The surface this binder covers is a mostly helical face of a DUF6922 domain-containing protein from Bacteroidota, where aromatic and aliphatic side chains lie among charged ones. The binder is a 93-residue miniprotein.

Target sequence: MFFWEFNYDRIDWMANASTVIQRVLERGSAKHWDELVRYYSKDTIINFLKERITFLPDECIDEASLFFNLNKEDMLCYKRKLSQKIPWL

Starting binder: SREEAERDRRRFLRFVAKEVAEAVLRERLGLPDVEPLRAEVEADEAAGEYRVRIQLPGPPRPTTYDVVVRLGEDDDAPPGSPFPATFSVRIRQ

Backbone model:
Amino acid sequence: MFFWEFNYDRIDWMANASTVIQRVLERGSAKHWDELVRYYSKDTIINFLKERITFLPDECIDEASLFFNLNKEDMLCYKRKLSQKIPWL
Amino acid sequence: SREEAERDRRRFLRFVAKEVAEAVLRERLGLPDVEPLRAEVEADEAAGEYRVRIQLPGPPRPTTYDVVVRLGEDDDAPPGSPFPATFSVRIRQ
Repeated sequence: MFFWEFNYDRIDWMANASTVIQRVLERGSAKHWDELVRYYSKDTIINFLKERITFLPDECIDEASLFFNLNKEDMLCYKRKLSQKIPWL
Repeated sequence: SREEAERDRRRFLRFVAKEVAEAVLRERLGLPDVEPLRAEVEADEAAGEYRVRIQLPGPPRPTTYDVVVRLGEDDDAPPGSPFPATFSVRIRQ
């Protein structure tokens, strides 16, 4: 048995918030989504969906679109999937 | 009720601590983000401290990691910022 320790004392609040929001949307229950909104506000979460969150599973994109009343075309993670899915021409 | 709201908040913070601990451990160990890890959370909510015990299946045997996550206010943070998180990772084999 051995010990090693890492200390992340300097956490960028934007990166940290992005991680928390993404994980809750991806893996959280409906109650977790409610608490997320209470904690960060709806407007903040929408801004992260538009500007920062680069990936969500397809089901989570659909659920977030409905929950936040947000067009999928405005979500960065959805736009990235479209740009990566090149139609065969 | 207020009691229900406090219970919901405590469950949420434990869930967040678990997810933050898992994300940090995966990054540190270079693990793919494919499925949830088996984890148990022990909380000192007054201190905003969460000890997350994460188990990885292994050869030859499972490895257990203790990750300490501190969730709470940072006096130096801008108003309205999310809580800071401080991580300590202790490995037991």

At the start, the binder's first helix lies across target residues from Val20 to Tyr39. A binder loop reaches target Trp13, and the binder's fourth strand runs along the target's N-terminal stretch.

Structures and outcomes alike are computed: a prediction, not an assay, decides each label. Each mutant is built on and compared with the baseline, the best design so far.

## Mutant 1: F12L

Problem: What does F12L do to complex formation?

Solution: Complex formation is predicted to be disfavoured. Phe12, on the binder's first helix, sits against target His32, Glu35, Leu36 and Tyr39. With leucine, the binder has no reliable placement. Leucine is still hydrophobic, so the ring's size and flat shape probably matter. The starting design remains the baseline.

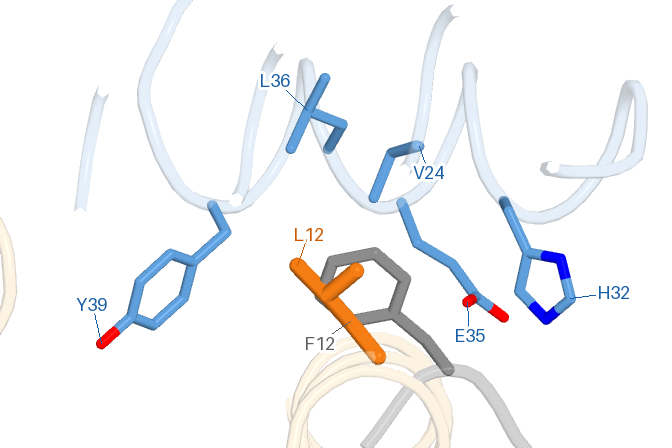
F12L beside target His32, Leu36 and Tyr39, with the old side chain in gray, the new one in orange and target residues in blue. Throughout, dashed lines are the polar contacts of just the one model drawn; the text counts only contacts that most of the models share.

## Mutant 2: F12Y

Problem: Keep, cut or indifferent: what is the call on F12Y?

Solution: Cut; predicted binding worsens. Tyrosine preserves the ring at binder position 12 and adds only a hydroxyl, yet the pose becomes uncertain. The site around target Leu36 may lack the room or the hydrogen-bond partner that a hydroxyl needs.

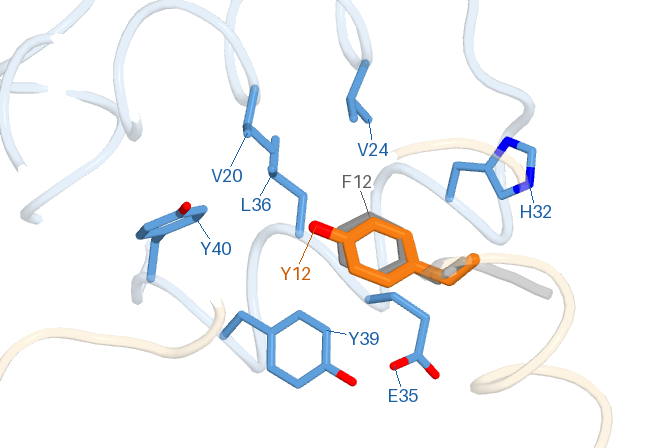
F12Y among target Val20, Val24, His32, Leu36 and Tyr39.

## Mutant 3: E35L+I91L

Problem: Is E35L+I91L better, worse or a tie?

Solution: A predicted tie, so neither substitution is kept. The binder's loop residue Glu35 only grazes target Arg27, and leucine there finds no lasting partner. On the fourth strand, Leu91 retains isoleucine's contact with target Trp4 and adds Phe6. Elsewhere, salt bridges to target Arg23 and Arg27 disappear along with a like-charge pairing, so gains and losses may cancel.

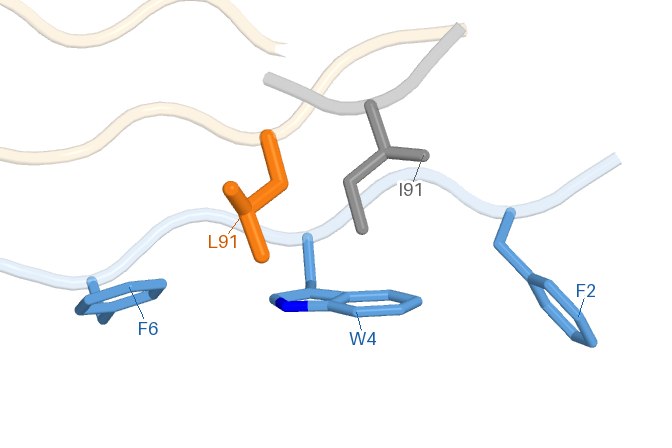
I91L beside target Phe2, Trp4 and Phe6.

## Mutant 4: F12T+P82V+V89Y+I91D

Problem: How does F12T+P82V+V89Y+I91D affect complex formation?

Solution: It is predicted to be strongly disfavoured, and no dependable pose emerges. The binder gives up the Phe12 ring and the loop proline that rests on target Trp13, Ala17 and Tyr40. On its fourth strand, lightly engaged Val89 grows bulkier, and a charge replaces the isoleucine against target Trp4. Losing Phe12 is a plausible cause, but the effects cannot be separated.

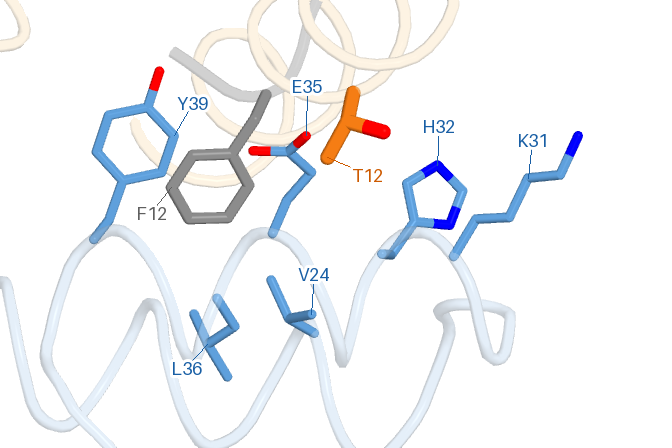
F12T beside target His32, Glu35, Leu36 and Tyr39.

## Mutant 5: R11K+F15D+E19P+I91M

Problem: What is the call on R11K+F15D+E19P+I91M?

Solution: Cut; predicted binding is far worse. In the baseline, binder Phe15 covers target Val24, Arg27, Gly28 and His32, while binder Glu19 pairs with target Arg27. The mutant cannot be placed with confidence. Aspartate puts a charge where a ring was, and proline removes a charge and may distort the helix. Both look more disruptive than the conservative R11K and I91M, though none is tested alone.

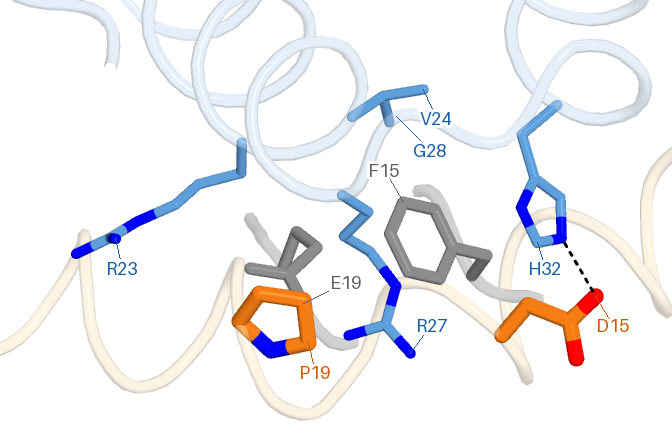
F15D+E19P beside target Arg23, Val24, Arg27 and His32.

## Mutant 6: F15T+L29Y

Problem: Which tag fits F15T+L29Y: better, worse or tie?

Solution: Far worse, by prediction, with no trustworthy pose. Binder Leu29, later in the first helix, has no regular target contact to lose, so suspicion falls on F15T. Threonine is probably too small to span target Val24 through His32 as phenylalanine does, although L29Y could also disturb the binder's fold.

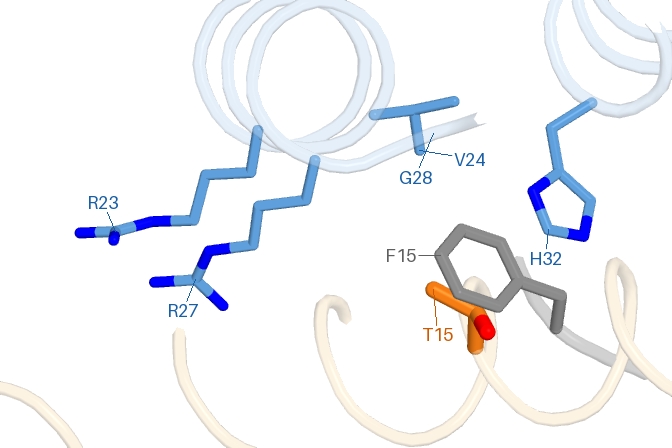
F15T beside target Val24, Arg27, Gly28 and His32.

## Mutant 7: R28L

Problem: What happens to complex formation with R28L?

Solution: It is predicted to be essentially unaffected, and the baseline stands. Arginine and leucine at this first-helix position both lean on target Phe6, suggesting that either side chain's hydrocarbon portion will serve. A new contact between binder Arg92 and target Phe3 brings no evident advantage.

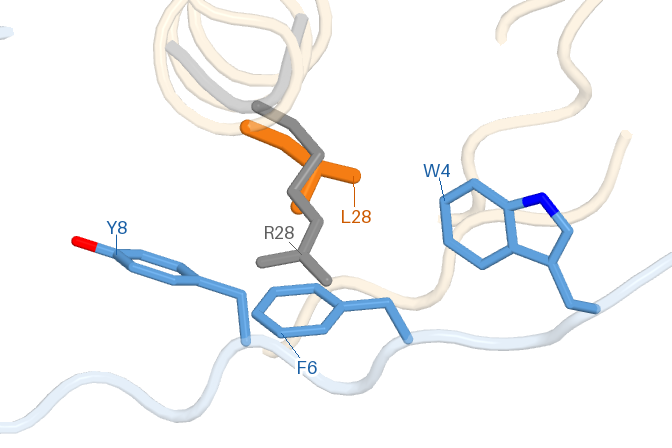
R28L near target Trp4, Phe6 and Tyr8.

## Mutant 8: A85I

Problem: Keep, cut or indifferent for A85I?

Solution: Keep; predicted binding improves greatly, making this the new baseline. Ala85, on the binder's fourth strand, only brushes target Ile11 and Asn16. Isoleucine instead packs against target Tyr39, and its larger, strand-friendly side chain plausibly fills space that alanine cannot. Neighbours adjust too: binder Glu73 gains a hydrogen bond to target Tyr39, and binder Phe83 takes over from Ser81 and Pro82 against target Trp13.

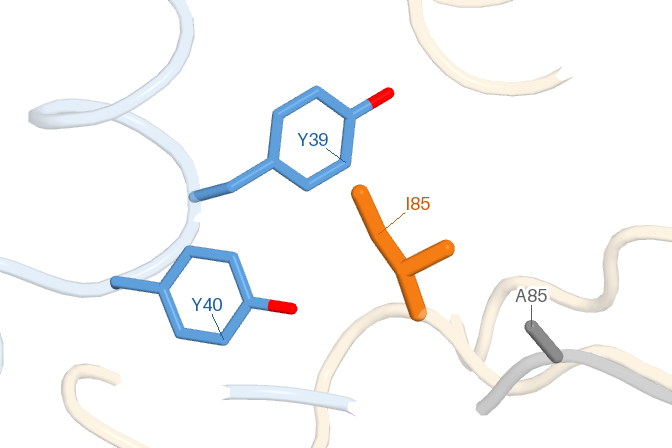
A85I beside target Tyr39 and Tyr40, with the old binder laid onto the new pose.

## Mutant 9: V68L+E73V+F83G+R90E

Problem: Better, worse or tie for V68L+E73V+F83G+R90E?

Solution: Better in the prediction, and all four join the baseline. On the binder's third strand, position 68 stays out of the interface, while Val73 touches target Tyr39 without glutamate's hydrogen bond. Loop residue Gly83 surrenders most of the packing on target Trp13 and Met14, and Glu90, on the fourth strand, loses arginine's contact with target Asn7.

Those local losses do not explain the gain, but a shift in pose might. Contacts with target Phe6 and Tyr8 fall away, while binder Ala23 meets target Arg23, binder Phe87 meets target Thr19, and binder Asp75 hydrogen-bonds to target Tyr39.

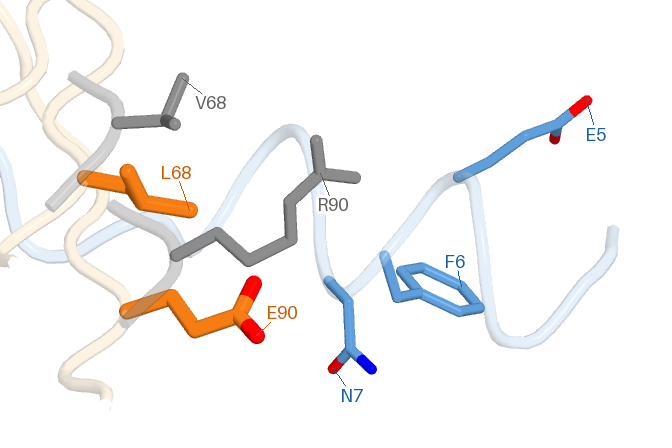
R90E+V68L shown with target Glu5, Phe6 and Asn7.

## Mutant 10: E19L+P84W

Problem: How does complex formation respond to E19L+P84W?

Solution: It is predicted to be strongly disfavoured. Binder Glu19 now forms salt bridges with target Arg23 and Arg27; leucine touches both but cannot complement their charge. In the binder's loop, Pro84 rests on target Tyr39 and Tyr40, whereas tryptophan reaches only Tyr39. The pose also shifts. Lost charge pairing is a likely contributor, though either substitution could be responsible.

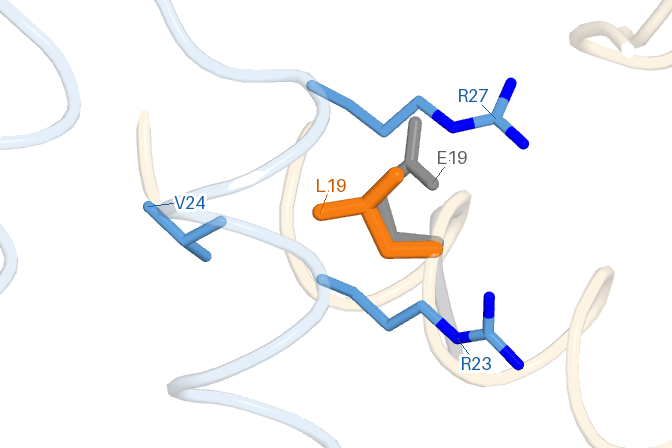
E19L beside target Arg23, Val24 and Arg27, with the old binder laid onto the new pose.

## Mutant 11: F15L+E35R

Problem: What is the verdict on F15L+E35R?

Solution: Cut; modelled binding worsens. Binder Leu15 holds on to target His32 but loses Val24, Arg27 and Gly28, suggesting that the site needs a broader side chain. Binder Arg35 makes no consistent contact, although positive charge near the target's arginines may add to the cost.

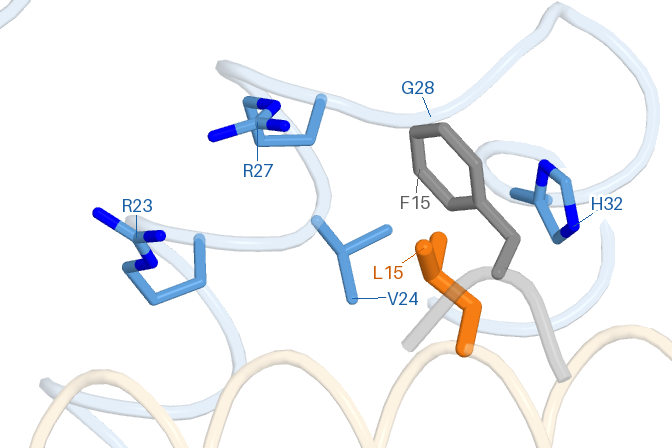
F15L beside target Val24, Arg27, Gly28 and His32.

## Mutant 12: E19S+D75K+G83W+I85M

Problem: How should E19S+D75K+G83W+I85M be tagged?

Solution: Far worse, as computed. Binder Ser19 loses the salt bridges to target Arg23 and Arg27, and binder Lys75 loses the hydrogen bond to target Tyr39. The binder's Trp83 still only skims target Trp13, and its Met85 still meets target Tyr39. The pose shifts, and the missing polar interactions are the likeliest explanation.

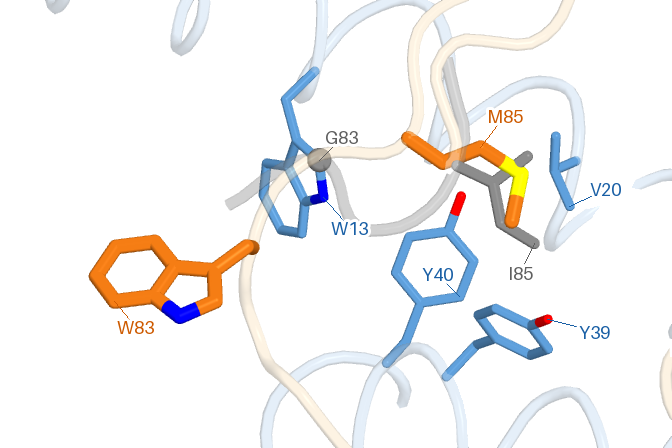
I85M+G83W with target Trp13, Val20, Tyr39 and Tyr40.

## Mutant 13: F12R+G83V

Problem: What is expected of complex formation with F12R+G83V?

Solution: It is predicted to be heavily disfavoured, with no convincing placement of the binder. Binder Gly83 has little contact to lose, whereas Phe12 nestles among target Val24, His32, Glu35, Leu36 and Tyr39. Burying arginine's charge there is probably costly, even with an acid nearby, though valine might also strain the loop.

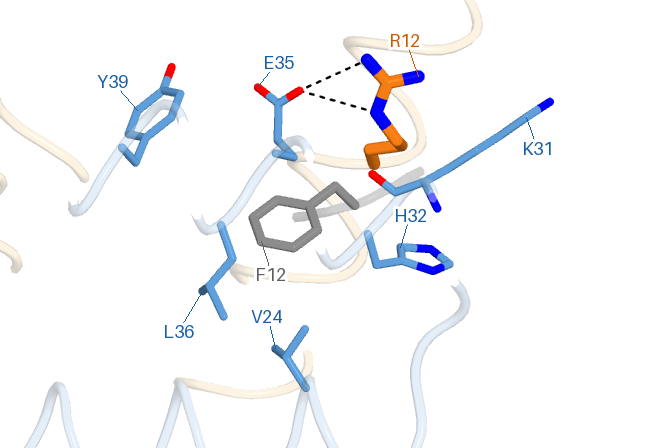
F12R among target Val24, His32, Glu35, Leu36 and Tyr39.

## Mutant 14: F12N+L13M+E19Q+I85W

Problem: Keep, cut or indifferent for F12N+L13M+E19Q+I85W?

Solution: Cut; predicted binding falls sharply, and the pose is unresolved. The binder loses its ring at position 12 and its charge at 19, while tryptophan at 85 may crowd target Tyr39. L13M changes a helix residue that hardly reaches that tyrosine. With so much altered, no single substitution can take the blame.

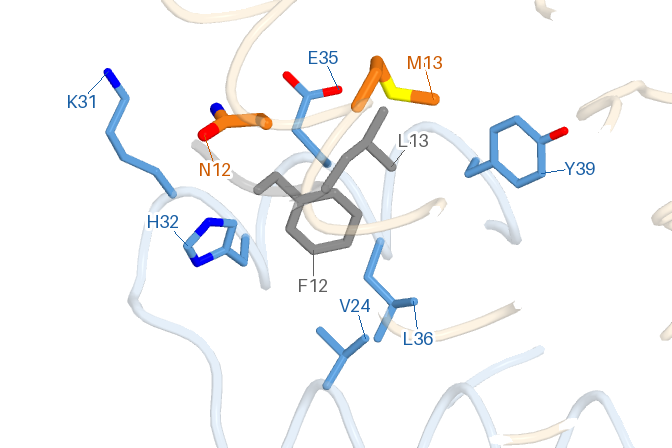
F12N+L13M near target His32, Glu35, Leu36 and Tyr39.

## Mutant 15: R11E+G72W

Problem: Does R11E+G72W rate as better, worse or a tie?

Solution: Better, by prediction, and both substitutions enter the baseline. Arg11, on the binder's first helix, scarcely meets target His32, while glutamate packs against it and forms a hydrogen bond. Trp72, on the binder's third strand, makes no persistent target contact, like the glycine before it. The new bond is the visible explanation, but an indirect effect of tryptophan remains possible.

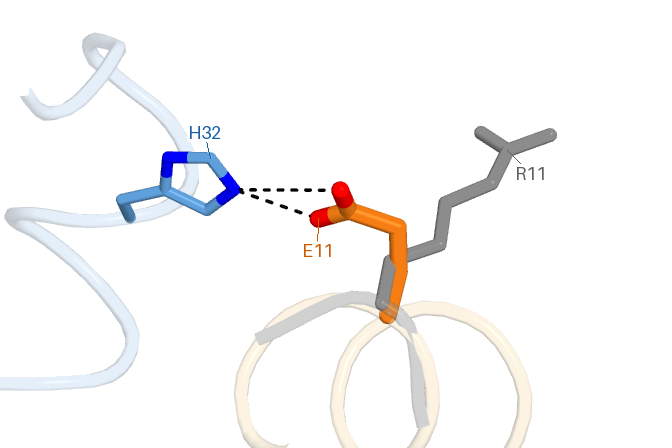
R11E beside target His32.

## Mutant 16: E19W+V20N

Problem: What does E19W+V20N mean for complex formation?

Solution: It is predicted to be strongly disfavoured. Binder Trp19 lies against target Arg27 but forfeits glutamate's salt bridges, and those from binder Glu22 vanish too. Next door on the helix, valine only skirts target Thr19 and Val20, while its replacement, Asn20, hydrogen-bonds to target Arg23. That neutral bond apparently cannot make up for the lost charge pairing.

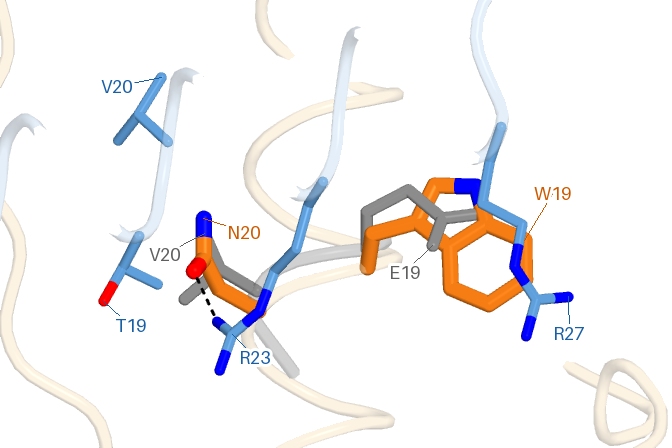
E19W+V20N beside target Thr19, Val20, Arg23 and Arg27.

## Mutant 17: P84N

Problem: What is the call on P84N?

Solution: Indifferent; predicted binding is about flat, so proline stays. This binder loop position trades packing on target Tyr39 and Tyr40 for hydrogen bonds to target Trp13 and the backbone of Tyr39. Charge contacts elsewhere also rearrange, and the exchange seems roughly even.

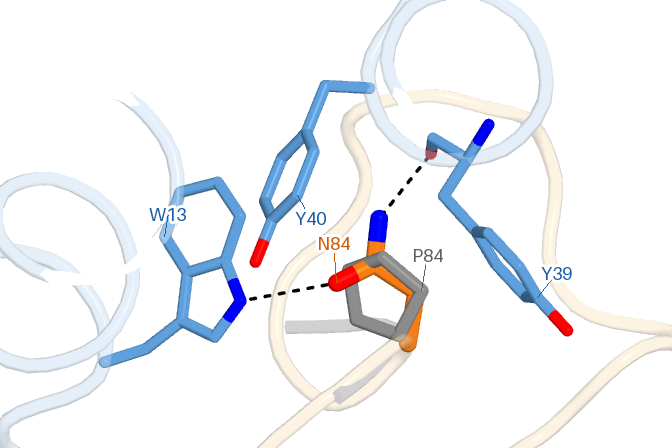
P84N beside target Trp13, Tyr39 and Tyr40, with the old binder laid onto the new pose.

## Mutant 18: D75I

Problem: Better, worse or tie for D75I?

Solution: Worse in the prediction, so aspartate stays. Asp75, in a binder loop, hydrogen-bonds to target Tyr39, while isoleucine can only rest against it. This lone substitution suggests that a polar partner for the tyrosine is worth more here than additional hydrophobic contact.

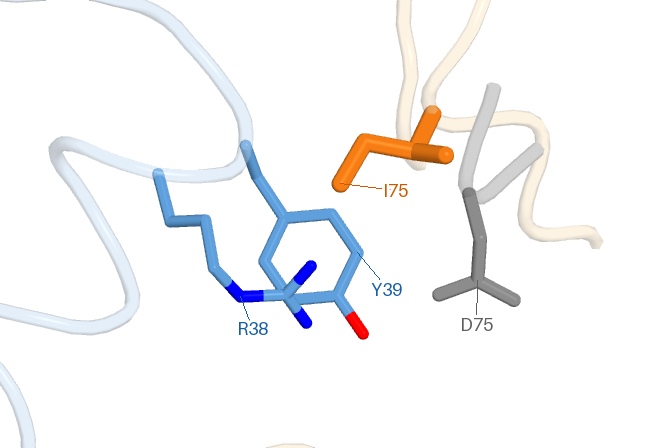
D75I beside target Arg38 and Tyr39, with the old binder laid onto the new pose.

## The best design

Mutant 15 is the overall best, carrying R11E+V68L+G72W+E73V+F83G+A85I+R90E. It is predicted to bind far better than the start, and its interface is modelled with confidence.

Final binder: SREEAERDRREFLRFVAKEVAEAVLRERLGLPDVEPLRAEVEADEAAGEYRVRIQLPGPPRPTTYDVLVRLWVDDDAPPGSPGPITFSVEIRQ

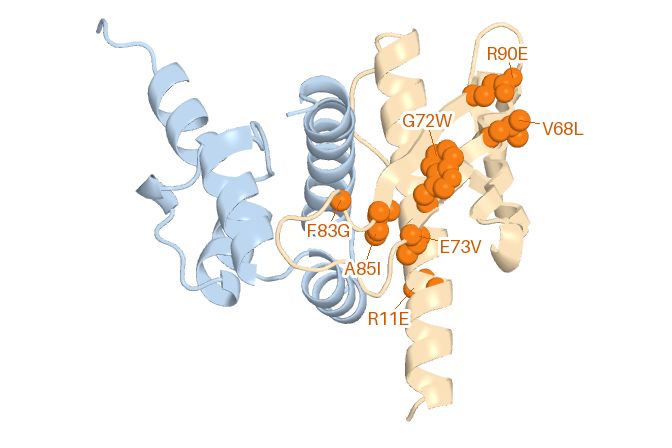
The whole final complex, with the target in pale blue, the binder in pale orange and side chains that differ from the start as orange spheres.

## What this target wants

The predictions favour a helix that presents phenylalanines at binder positions 12 and 15 to the patch around target Val24, His32 and Leu36. The evidence is firmest at 12, where even leucine or tyrosine alone does worse. Every mutant replacing Phe15 also loses, though always with other substitutions present.

Beside that patch, the predictions favour acidic side chains. Binder Glu19, supported by Glu22 and Asp33, pairs with target Arg23 and Arg27, and every mutant lacking it fares far worse, again never in isolation. Binder Glu11 offers target His32 a hydrogen bond that may help.

Around target Tyr39, they favour both packing and a polar partner: isoleucine at binder position 85, the clearest single gain, and aspartate at 75. Binder positions 28, 84 and 91 appear more forgiving, tolerating leucine, asparagine and leucine respectively. The changes to avoid are smaller or more polar replacements for the two phenylalanines, loss of the negative charge at 19, and trading the hydrogen bond at 75 for hydrophobic contact.